The target was the Trm112p-like protein from Pentapetalae: MRLITHNMLSCNIKGVTNGFPLKIEAEKVIEKEVDFNPEFLRHMFAKIEWKALVEAARSLGYAELPEDSSDATAIESSVDDESLLKKLHHALLELHLEEGALVCPETGRKFPVNKGIPNMLLHEDEV

The starting nanobody, numbered sequentially along its chain, was: EVQLVESGGGLVQAGGSLRLSCVASGIKLRPLLMAWYRQPPGNERDWVATIINGFTFTADSVKGRFTVSRDNAKNTLYLQMNSLEPEDTATYYCWDDQFDIWGQGTLVTVSS

In silico complex, binder last:
């Protein structure tokens, strides 16, 4: 599972109001090279929850993202800040949770991740 | 076994529309990352559109003209292409993150 996907996932159990971000329990993390696309990354930056990405990246062993969203706004405004855009690229696209779990922050419900695939299936009475 | 098959390409006049389909076989589509790319003749493969868990993103060059969607019940990713221009001429590929696989591509030719 890439962190771009994690940033778009929430716990959707009936009655949950604060199911984002999902907590990560990492057992196996891998890296896969992805071609750098600055146009795509600028579009993604407008949609991502920055603090959730920083925390998730740290859970996968990547601590080079700026903690403050004000430092991150430089990604939107400057070609000169391609180094930050490359860090965003690495965190969003190149880190993979291969084995582990995603955990609802409100209920503690665990969703397994196996072979990079999160199982977000809910029973009929949970929705 | 696990395959993506694109269809719906062809010859169309400028200002026309096409809908591309990408059918997945051997897998069940989930709220994961899928994308459309295109390769213009003699050029590198360019990003077109992405869908993640129902959220959609499109390249600036096709914004407002192209729409990506997914029908999980049919294991199908779509690209609706409107107001086509000669610059949209390319082989269009779908890609799935779950298996890191590409389709074979479908050719779109837009005549002036």
């Amino acid at each position: 599972m890439r962190l771009i996907t994690h940033n778009m996932l929430s716990c959707n159990i009936k009655g949950v109001t604060n199911g984002f971000p999902l907590k990560i329990e990492a057992e196996k993390v891998i890296e896969k090279e992805v071609d750098f696309n600055p146009e795509f990354l600028r579009h993604m930056f407008a949609k991502i929850e920055w603090k959730a990405l920083v925390e998730a990246a740290r859970s996968l062993g990547y601590a080079e993202l700026p903690e403050d969203s004000s430092d991150a706004t430089a990604i939107e405004s400057s070609v000169d800040d391609e180094s930050l855009l490359k860090k965003l690229h690495h965190a969003l696209l190149e880190l993979h949770l291969e084995e582990g779990a995603l955990v609802c922050p409100e209920t503690g419900r665990k969703f397994p991740v196996n072979k990079g695939i999160p199982n977000m299936l809910l029973h009929e009475d949970e929705v | 076994e696990v395959q993506l098959v694109e269809s719906g390409g062809g010859l169309v006049q400028a200002g026309g529309s096409l809908r591309l389909s990408c059918v997945a076989s051997g897998i069940k589509l989930r709220p994961l990352l899928m994308a459309w790319y295109r390769q213009p003749p003699g050029n590198e493969r360019d990003w077109v559109a992405t869908i993640i868990n129902g959220f959609t993103f499109t390249a600036d060059s096709v914004k407002g003209r192209f729409t990506v969607s997914r029908d999980n019940a049919k294991n199908t990713l779509y690209l609706q292409m409107n107001s086509l221009e000669p610059e949209d001429t390319a082989t269009y590929y779908c890609w799935d993150d779950q298996f890191d696989i590409w389709g074979q591509g479908t050719l779109v030719t837009v005549s002036s």

Every structure and every shift in binding described here was predicted by computer, and none was measured.

The first trial changed the binder's leucine 29 to valine, in CDR1, and predicted affinity increased. Leucine had found no steady partner, whereas valine rested against Ile117 in a target loop. The binder's Trp95 also reached the target's Arg2, while its Leu32 left Pro118. The new hydrophobic contact may explain the gain. This design became the reference, the running best on which further changes were made.

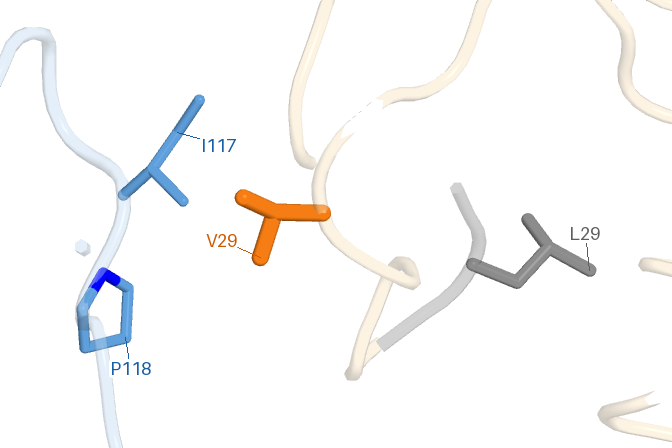
Leucine 29 to valine near the target's Ile117 and Pro118, with the old side chain gray (overlaid on the new pose), the new one orange and target residues blue. Each close-up shows one of several predicted models, with close polar atoms joined by dashes; a bond that most other predictions lack is treated as absent in the text.

Changing phenylalanine 57 to valine, in CDR2, made essentially no predicted difference. The ring had lain on the target's helical Met44 and Lys47; valine lay on His43 and Met44. The binder's Phe55 picked up Lys47 and its Asp100 paired with Arg2, but its Thr58 lost a backbone hydrogen bond to His43. These shifts apparently balanced out, and the reference stayed.

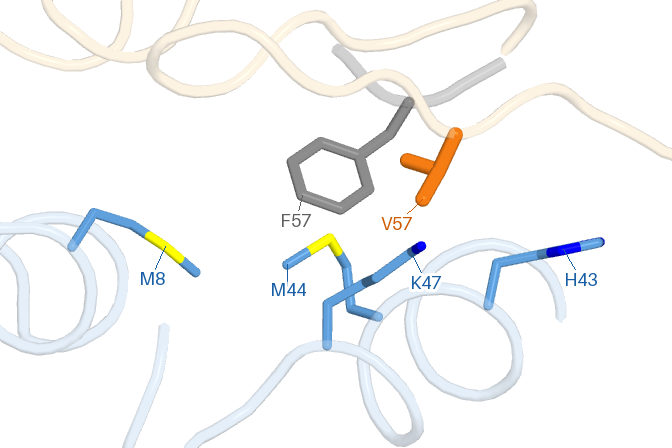
Phenylalanine 57 to valine, with the target's Met8, His43, Met44 and Lys47.

At the same position, phenylalanine 57 to glutamine was predicted to weaken binding greatly. Glutamine only grazed the target's His43, Met44 and Lys47, and the binder's Asn53 lost its hydrogen bond to the backbone of Met8. Since valine had been tolerated, this patch probably needed a nonpolar surface more than an aromatic ring. Phenylalanine remained.

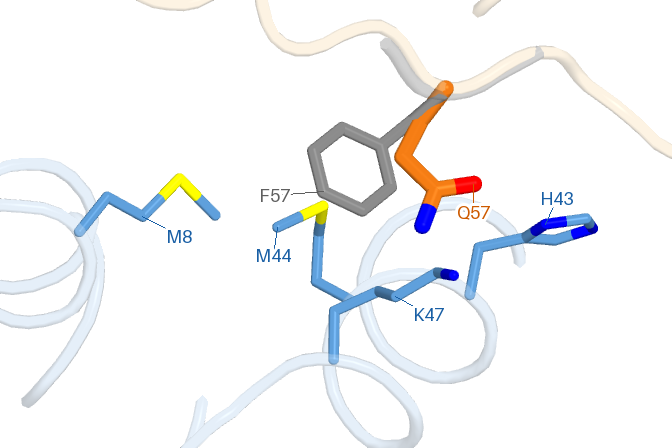
Phenylalanine 57 to glutamine, beside the target's Met8, His43, Met44 and Lys47.

Nearby in CDR2, phenylalanine 55 to valine was computed to be favorable. Both side chains leaned on the target's helical Met8, but with valine the binder's Thr56 gained a backbone hydrogen bond to Lys47, while its Trp95 left Arg2. Perhaps the smaller residue let the loop settle more comfortably. The reference now carried Val29 and Val55.

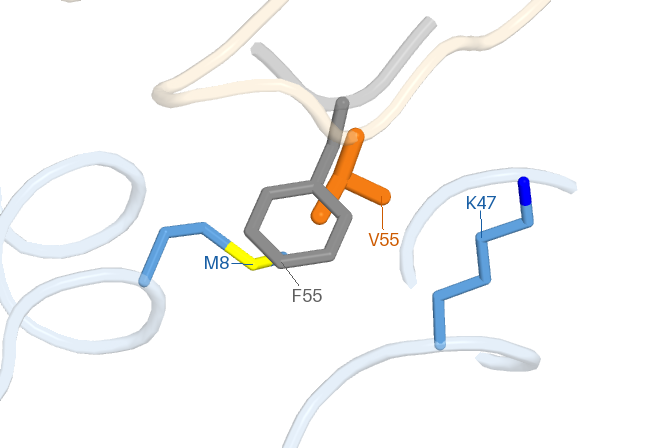
Phenylalanine 55 to valine, shown with the target's Met8 and Lys47.

The next trial combined leucine 32 to tyrosine, in CDR1, with aspartate 97 to arginine, in CDR3, and brought a large predicted loss. In the reference, Leu32 sat on the target's Thr5 and Leu9, and Asp97 formed a salt bridge with Arg2. The variant could not be placed reliably on the target. Crowding by tyrosine and repulsion between arginines were both plausible, and neither change was kept.

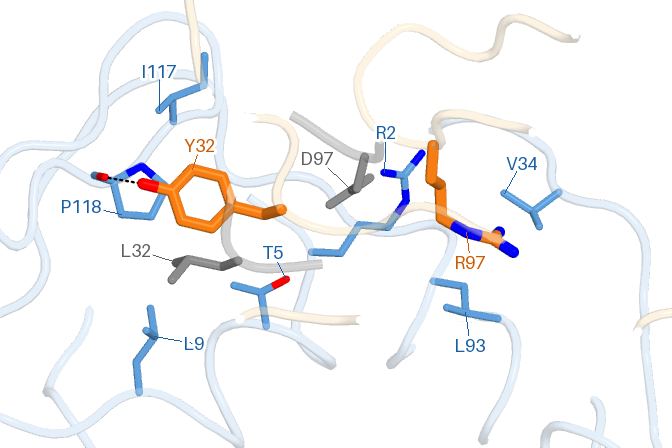
Leucine 32 to tyrosine and aspartate 97 to arginine, with the target's Arg2, Thr5, Leu9, Val34, Leu93, Ile117 and Pro118.

With isoleucine 52 to threonine and phenylalanine 57 to tryptophan, both in CDR2, predicted affinity decreased sharply. Isoleucine had bridged the target's helical Ile4, Thr5, Met8 and Met44; threonine held only Met8. Tryptophan kept the contacts with His43, Met44 and Lys47 and added Met8. The binder's Leu33 found Ile4, but its Thr50 left Phe40. Lost hydrophobic packing at 52 was a likely cause, though the larger ring could have contributed. The pair was dropped.

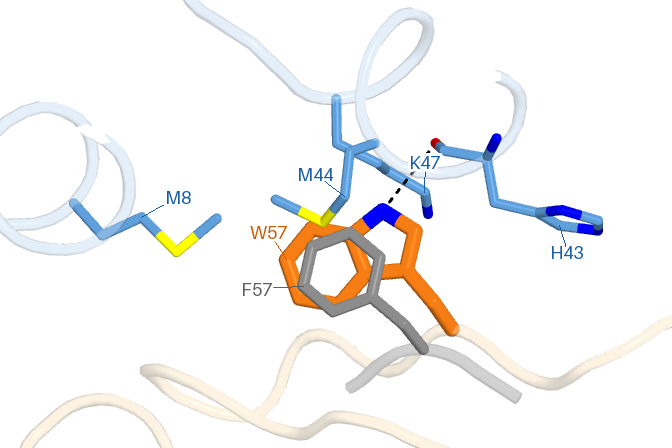
Phenylalanine 57 to tryptophan, among the target's Met8, His43, Met44 and Lys47.

Leucine 32 to aspartate, on its own, was expected to hurt badly. Leucine had covered the target's Thr5 and Leu9, and without it no trustworthy binding arrangement emerged. Burying a charge against a largely nonpolar surface costs favorable interactions with water, which could explain the result. Leucine stayed.

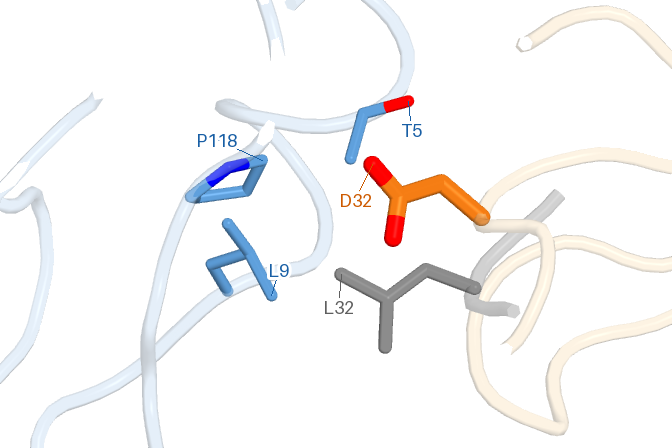
Leucine 32 to aspartate, near the target's Thr5, Leu9 and Pro118.

Phenylalanine 57 to tyrosine, together with alanine 59 to leucine in CDR2, was computed to be strongly unfavorable. Tyrosine retained the target's Met44 and Lys47 but not His43, while leucine pressed on Glu39, which alanine had merely brushed. The binder's Thr56 lost its bond to Lys47, although its Leu33, Asp97 and Asp100 gained contacts with Ile4, Thr5 and Arg2, respectively. The contacts offered no clear explanation, and the reference stood.

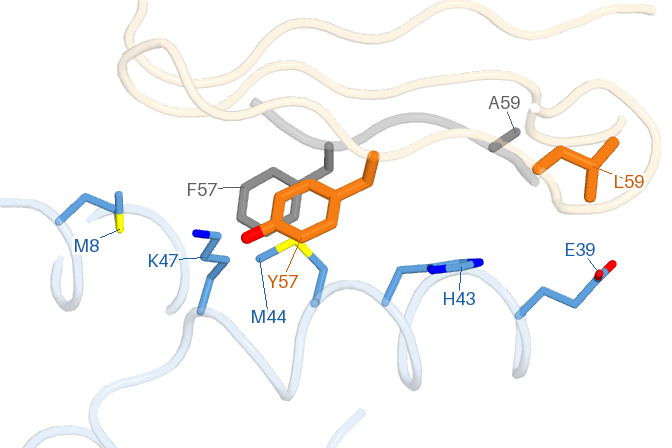
Phenylalanine 57 to tyrosine and alanine 59 to leucine, with the target's Met8, Glu39, His43, Met44 and Lys47.

Back in CDR3, aspartate 97 to serine produced a steep predicted loss. Packing and a salt bridge with the target's Arg2 gave way to a backbone hydrogen bond. The binder's Asp100 took up a salt bridge with Arg2 and its Leu33 met Ile4, but its Val55 left Met8 and its Thr56 lost the bond to Lys47. This suggested that the charge mattered specifically at 97, and aspartate was retained.

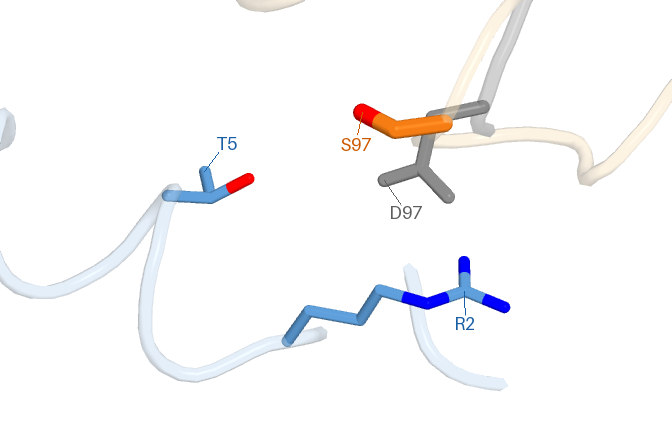
Aspartate 97 to serine, beside the target's Arg2 and Thr5.

When valine 29 to isoleucine was paired with asparagine 53 to tryptophan, in CDR2, predicted affinity decreased substantially. Isoleucine lost valine's hold on the target's Ile117. Tryptophan kept Leu9 and reached Met120, but gave up asparagine's hydrogen bond to the Met8 backbone. The binder's Leu32 also left Leu9, and its Thr58 lost the bond to His43. Either change could have been responsible, and both were discarded.

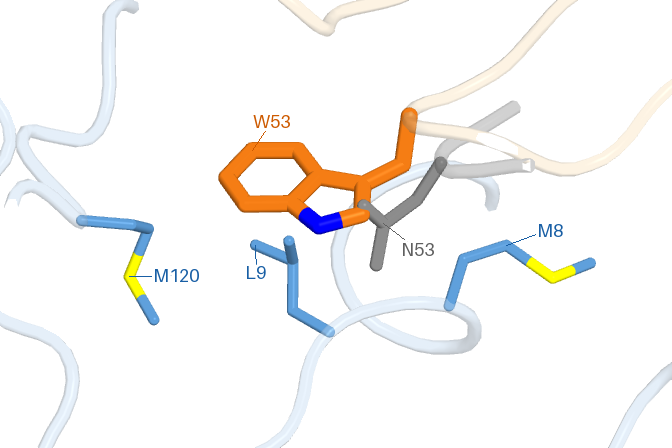
Asparagine 53 to tryptophan, with the target's Met8, Leu9 and Met120.

Valine 29 to phenylalanine with asparagine 53 to phenylalanine was predicted to weaken binding severely. The ring at 29 touched the target's Leu122 instead of Ile117. The ring at 53 lay on Met8 and Leu9 but could not donate asparagine's hydrogen bond, and the binder's Leu32 again lost Leu9. Added bulk seemed a poor trade for the original fit, so the reference was unchanged.

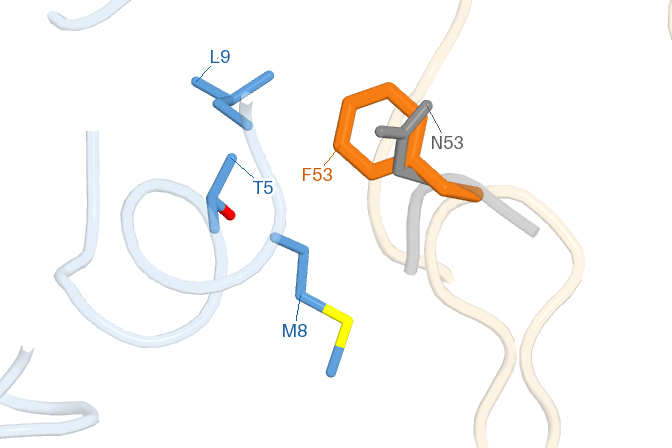
Asparagine 53 to phenylalanine, next to the target's Thr5, Met8 and Leu9.

Asparagine 53 to serine, made alone, was also expected to hurt a great deal. Serine hardly reached the target's Met8, losing both the hydrogen bond and the contact with Leu9. The binder's Val55 and Thr56 let go of Met8 and Lys47, though its Leu33 gained Ile4. Polarity alone appeared insufficient: the side chain probably needed asparagine's reach to anchor the loop. Asparagine was kept.

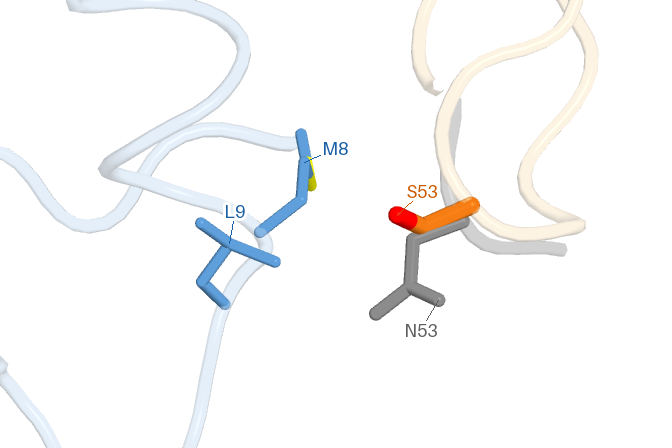
Asparagine 53 to serine, near the target's Met8 and Leu9.

Then came arginine 30 to isoleucine, in CDR1, with glutamine 98 to serine, in CDR3, and together they were predicted to strengthen binding. Neither residue at 30 touched the target consistently, and serine sat against Ile117 as glutamine had. The binder's Leu32 regained Pro118, while its Val29 left Ile117. These contacts did not account for the gain or single out either change. Both joined the reference.

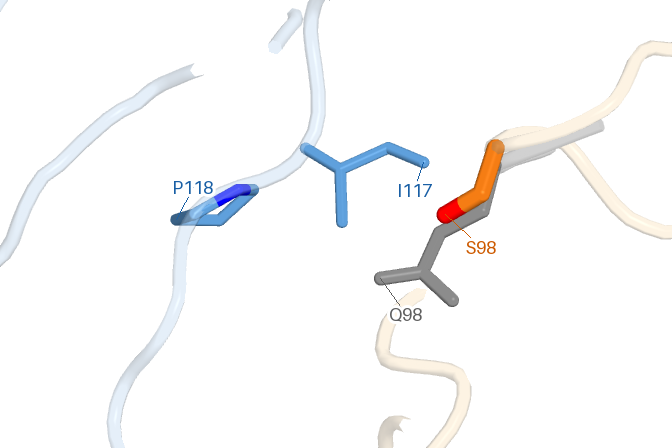
Glutamine 98 to serine, with the target's Ile117 and Pro118.

Aspartate 97 to asparagine was computed to be highly unfavorable. The neutral amide hydrogen-bonded to the target's Thr5 instead of pairing with Arg2. The binder's Leu32 lost Thr5 and Pro118, and its Ile52 lost Ile4, which Leu33 picked up. Again Asp100 formed a salt bridge with Arg2 without rescuing the design. Because asparagine closely matches aspartate in shape, this pointed to the negative charge as the important feature. Asp97 stayed.

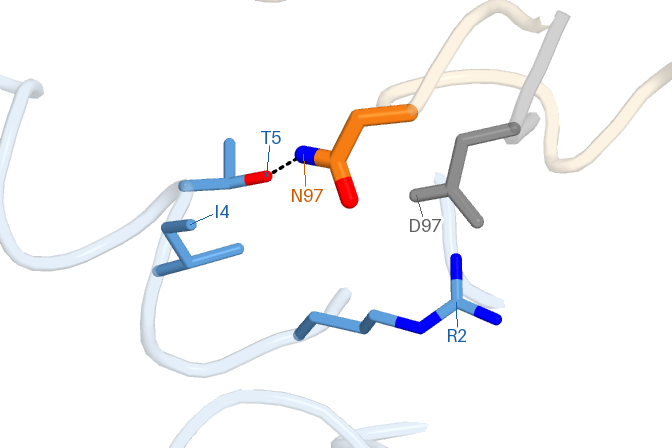
Aspartate 97 to asparagine, beside the target's Arg2, Ile4 and Thr5.

Phenylalanine 57 to valine returned, this time with threonine 58 to tyrosine in CDR2, and the result was a predicted gain. Valine kept the target's His43, Met44 and Lys47 and added Phe40. Tyrosine only skimmed His43, to which threonine had made a backbone hydrogen bond. The binder's Val55 gained Lys47, while its Asn53 slipped off Leu9. A closer fit to the helix may have helped. Val57 alone had been neutral, but in an earlier reference, so tyrosine could not be given the credit. Both changes were carried forward.

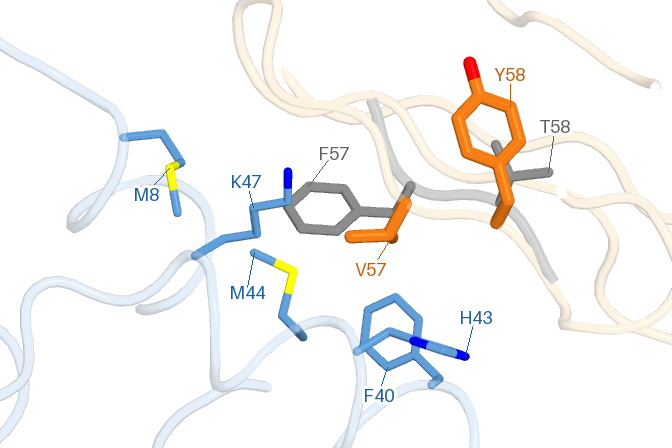
Phenylalanine 57 to valine and threonine 58 to tyrosine, with the target's Met8, Phe40, His43, Met44 and Lys47.

Isoleucine 52 to methionine with asparagine 53 to leucine was predicted to weaken binding considerably. Methionine kept the target's Ile4, Met8 and Met44 but missed Thr5, and leucine touched Met8 without the hydrogen bond. The binder's Val55, Asp97 and Ser98 lost their packing against Met8, Arg2 and Ile117, respectively, despite new contacts from its Leu33, Asp97 and Asp100. The missing hydrogen bond fitted the pattern at 53, although methionine might have shared the blame. Neither change was adopted.

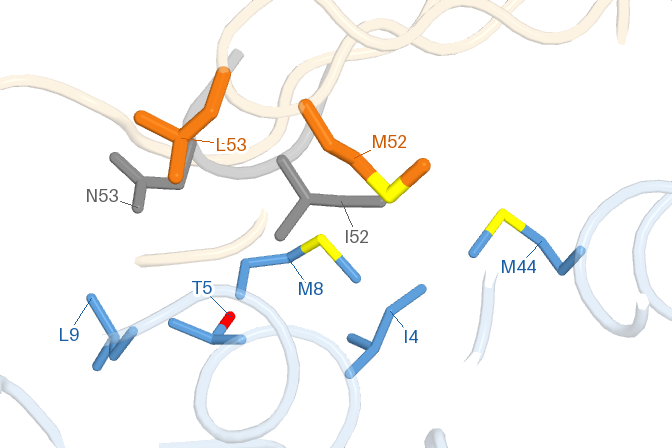
Isoleucine 52 to methionine and asparagine 53 to leucine, with the target's Ile4, Thr5, Met8, Leu9 and Met44.

The best design overall therefore carried Val29, Ile30, Val55, Val57, Tyr58 and Ser98. Its interface was modelled with confidence, and its predicted binding was far stronger than that of the starting nanobody.

Its sequence was: EVQLVESGGGLVQAGGSLRLSCVASGIKVIPLLMAWYRQPPGNERDWVATIINGVTVYADSVKGRFTVSRDNAKNTLYLQMNSLEPEDTATYYCWDDSFDIWGQGTLVTVSS

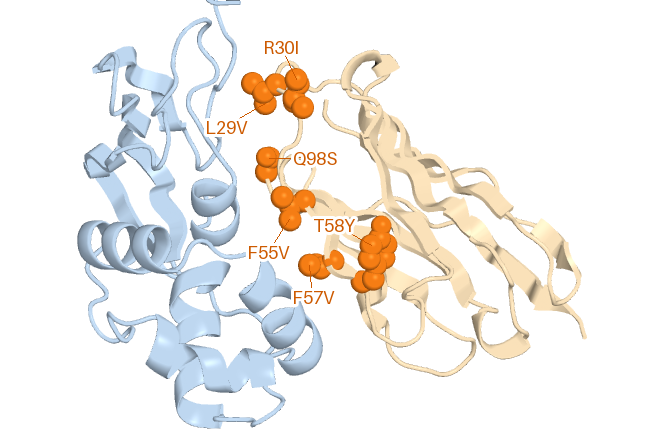
The final complex, with the target pale blue, the binder pale orange and side chains that differ from the start as orange spheres.

So what did this target want? The predictions favored a close hydrophobic fit over its helices, supported by precisely placed polar groups. On the binder, Ile52 spanned the target's Ile4, Thr5, Met8 and Met44, and Leu32 covered Thr5 and Leu9. Compact valines suited 55, against Met8 and Lys47, and 57, along Phe40, His43, Met44 and Lys47. The target's Ile117 was met by a small nonpolar Val29, alongside Ser98 and Phe99. The binder's Trp47, Thr50 and Asp60 also engaged the helix around Glu39, Phe40 and His43, but were never varied.

The clearest polar preferences were asparagine at 53, hydrogen-bonded to the target's Met8 backbone, and a negatively charged aspartate at 97, facing Arg2. The predictions argued against replacing either, against a charge at 32, and against polar glutamine at 57. Larger side chains at 29, 32 and 57, and substitutes for Ile52, also fared poorly, though only alongside other changes. Extra contacts elsewhere, such as the binder's Leu33 on Ile4 or its Asp100 with Arg2, never made up for losing a polar anchor.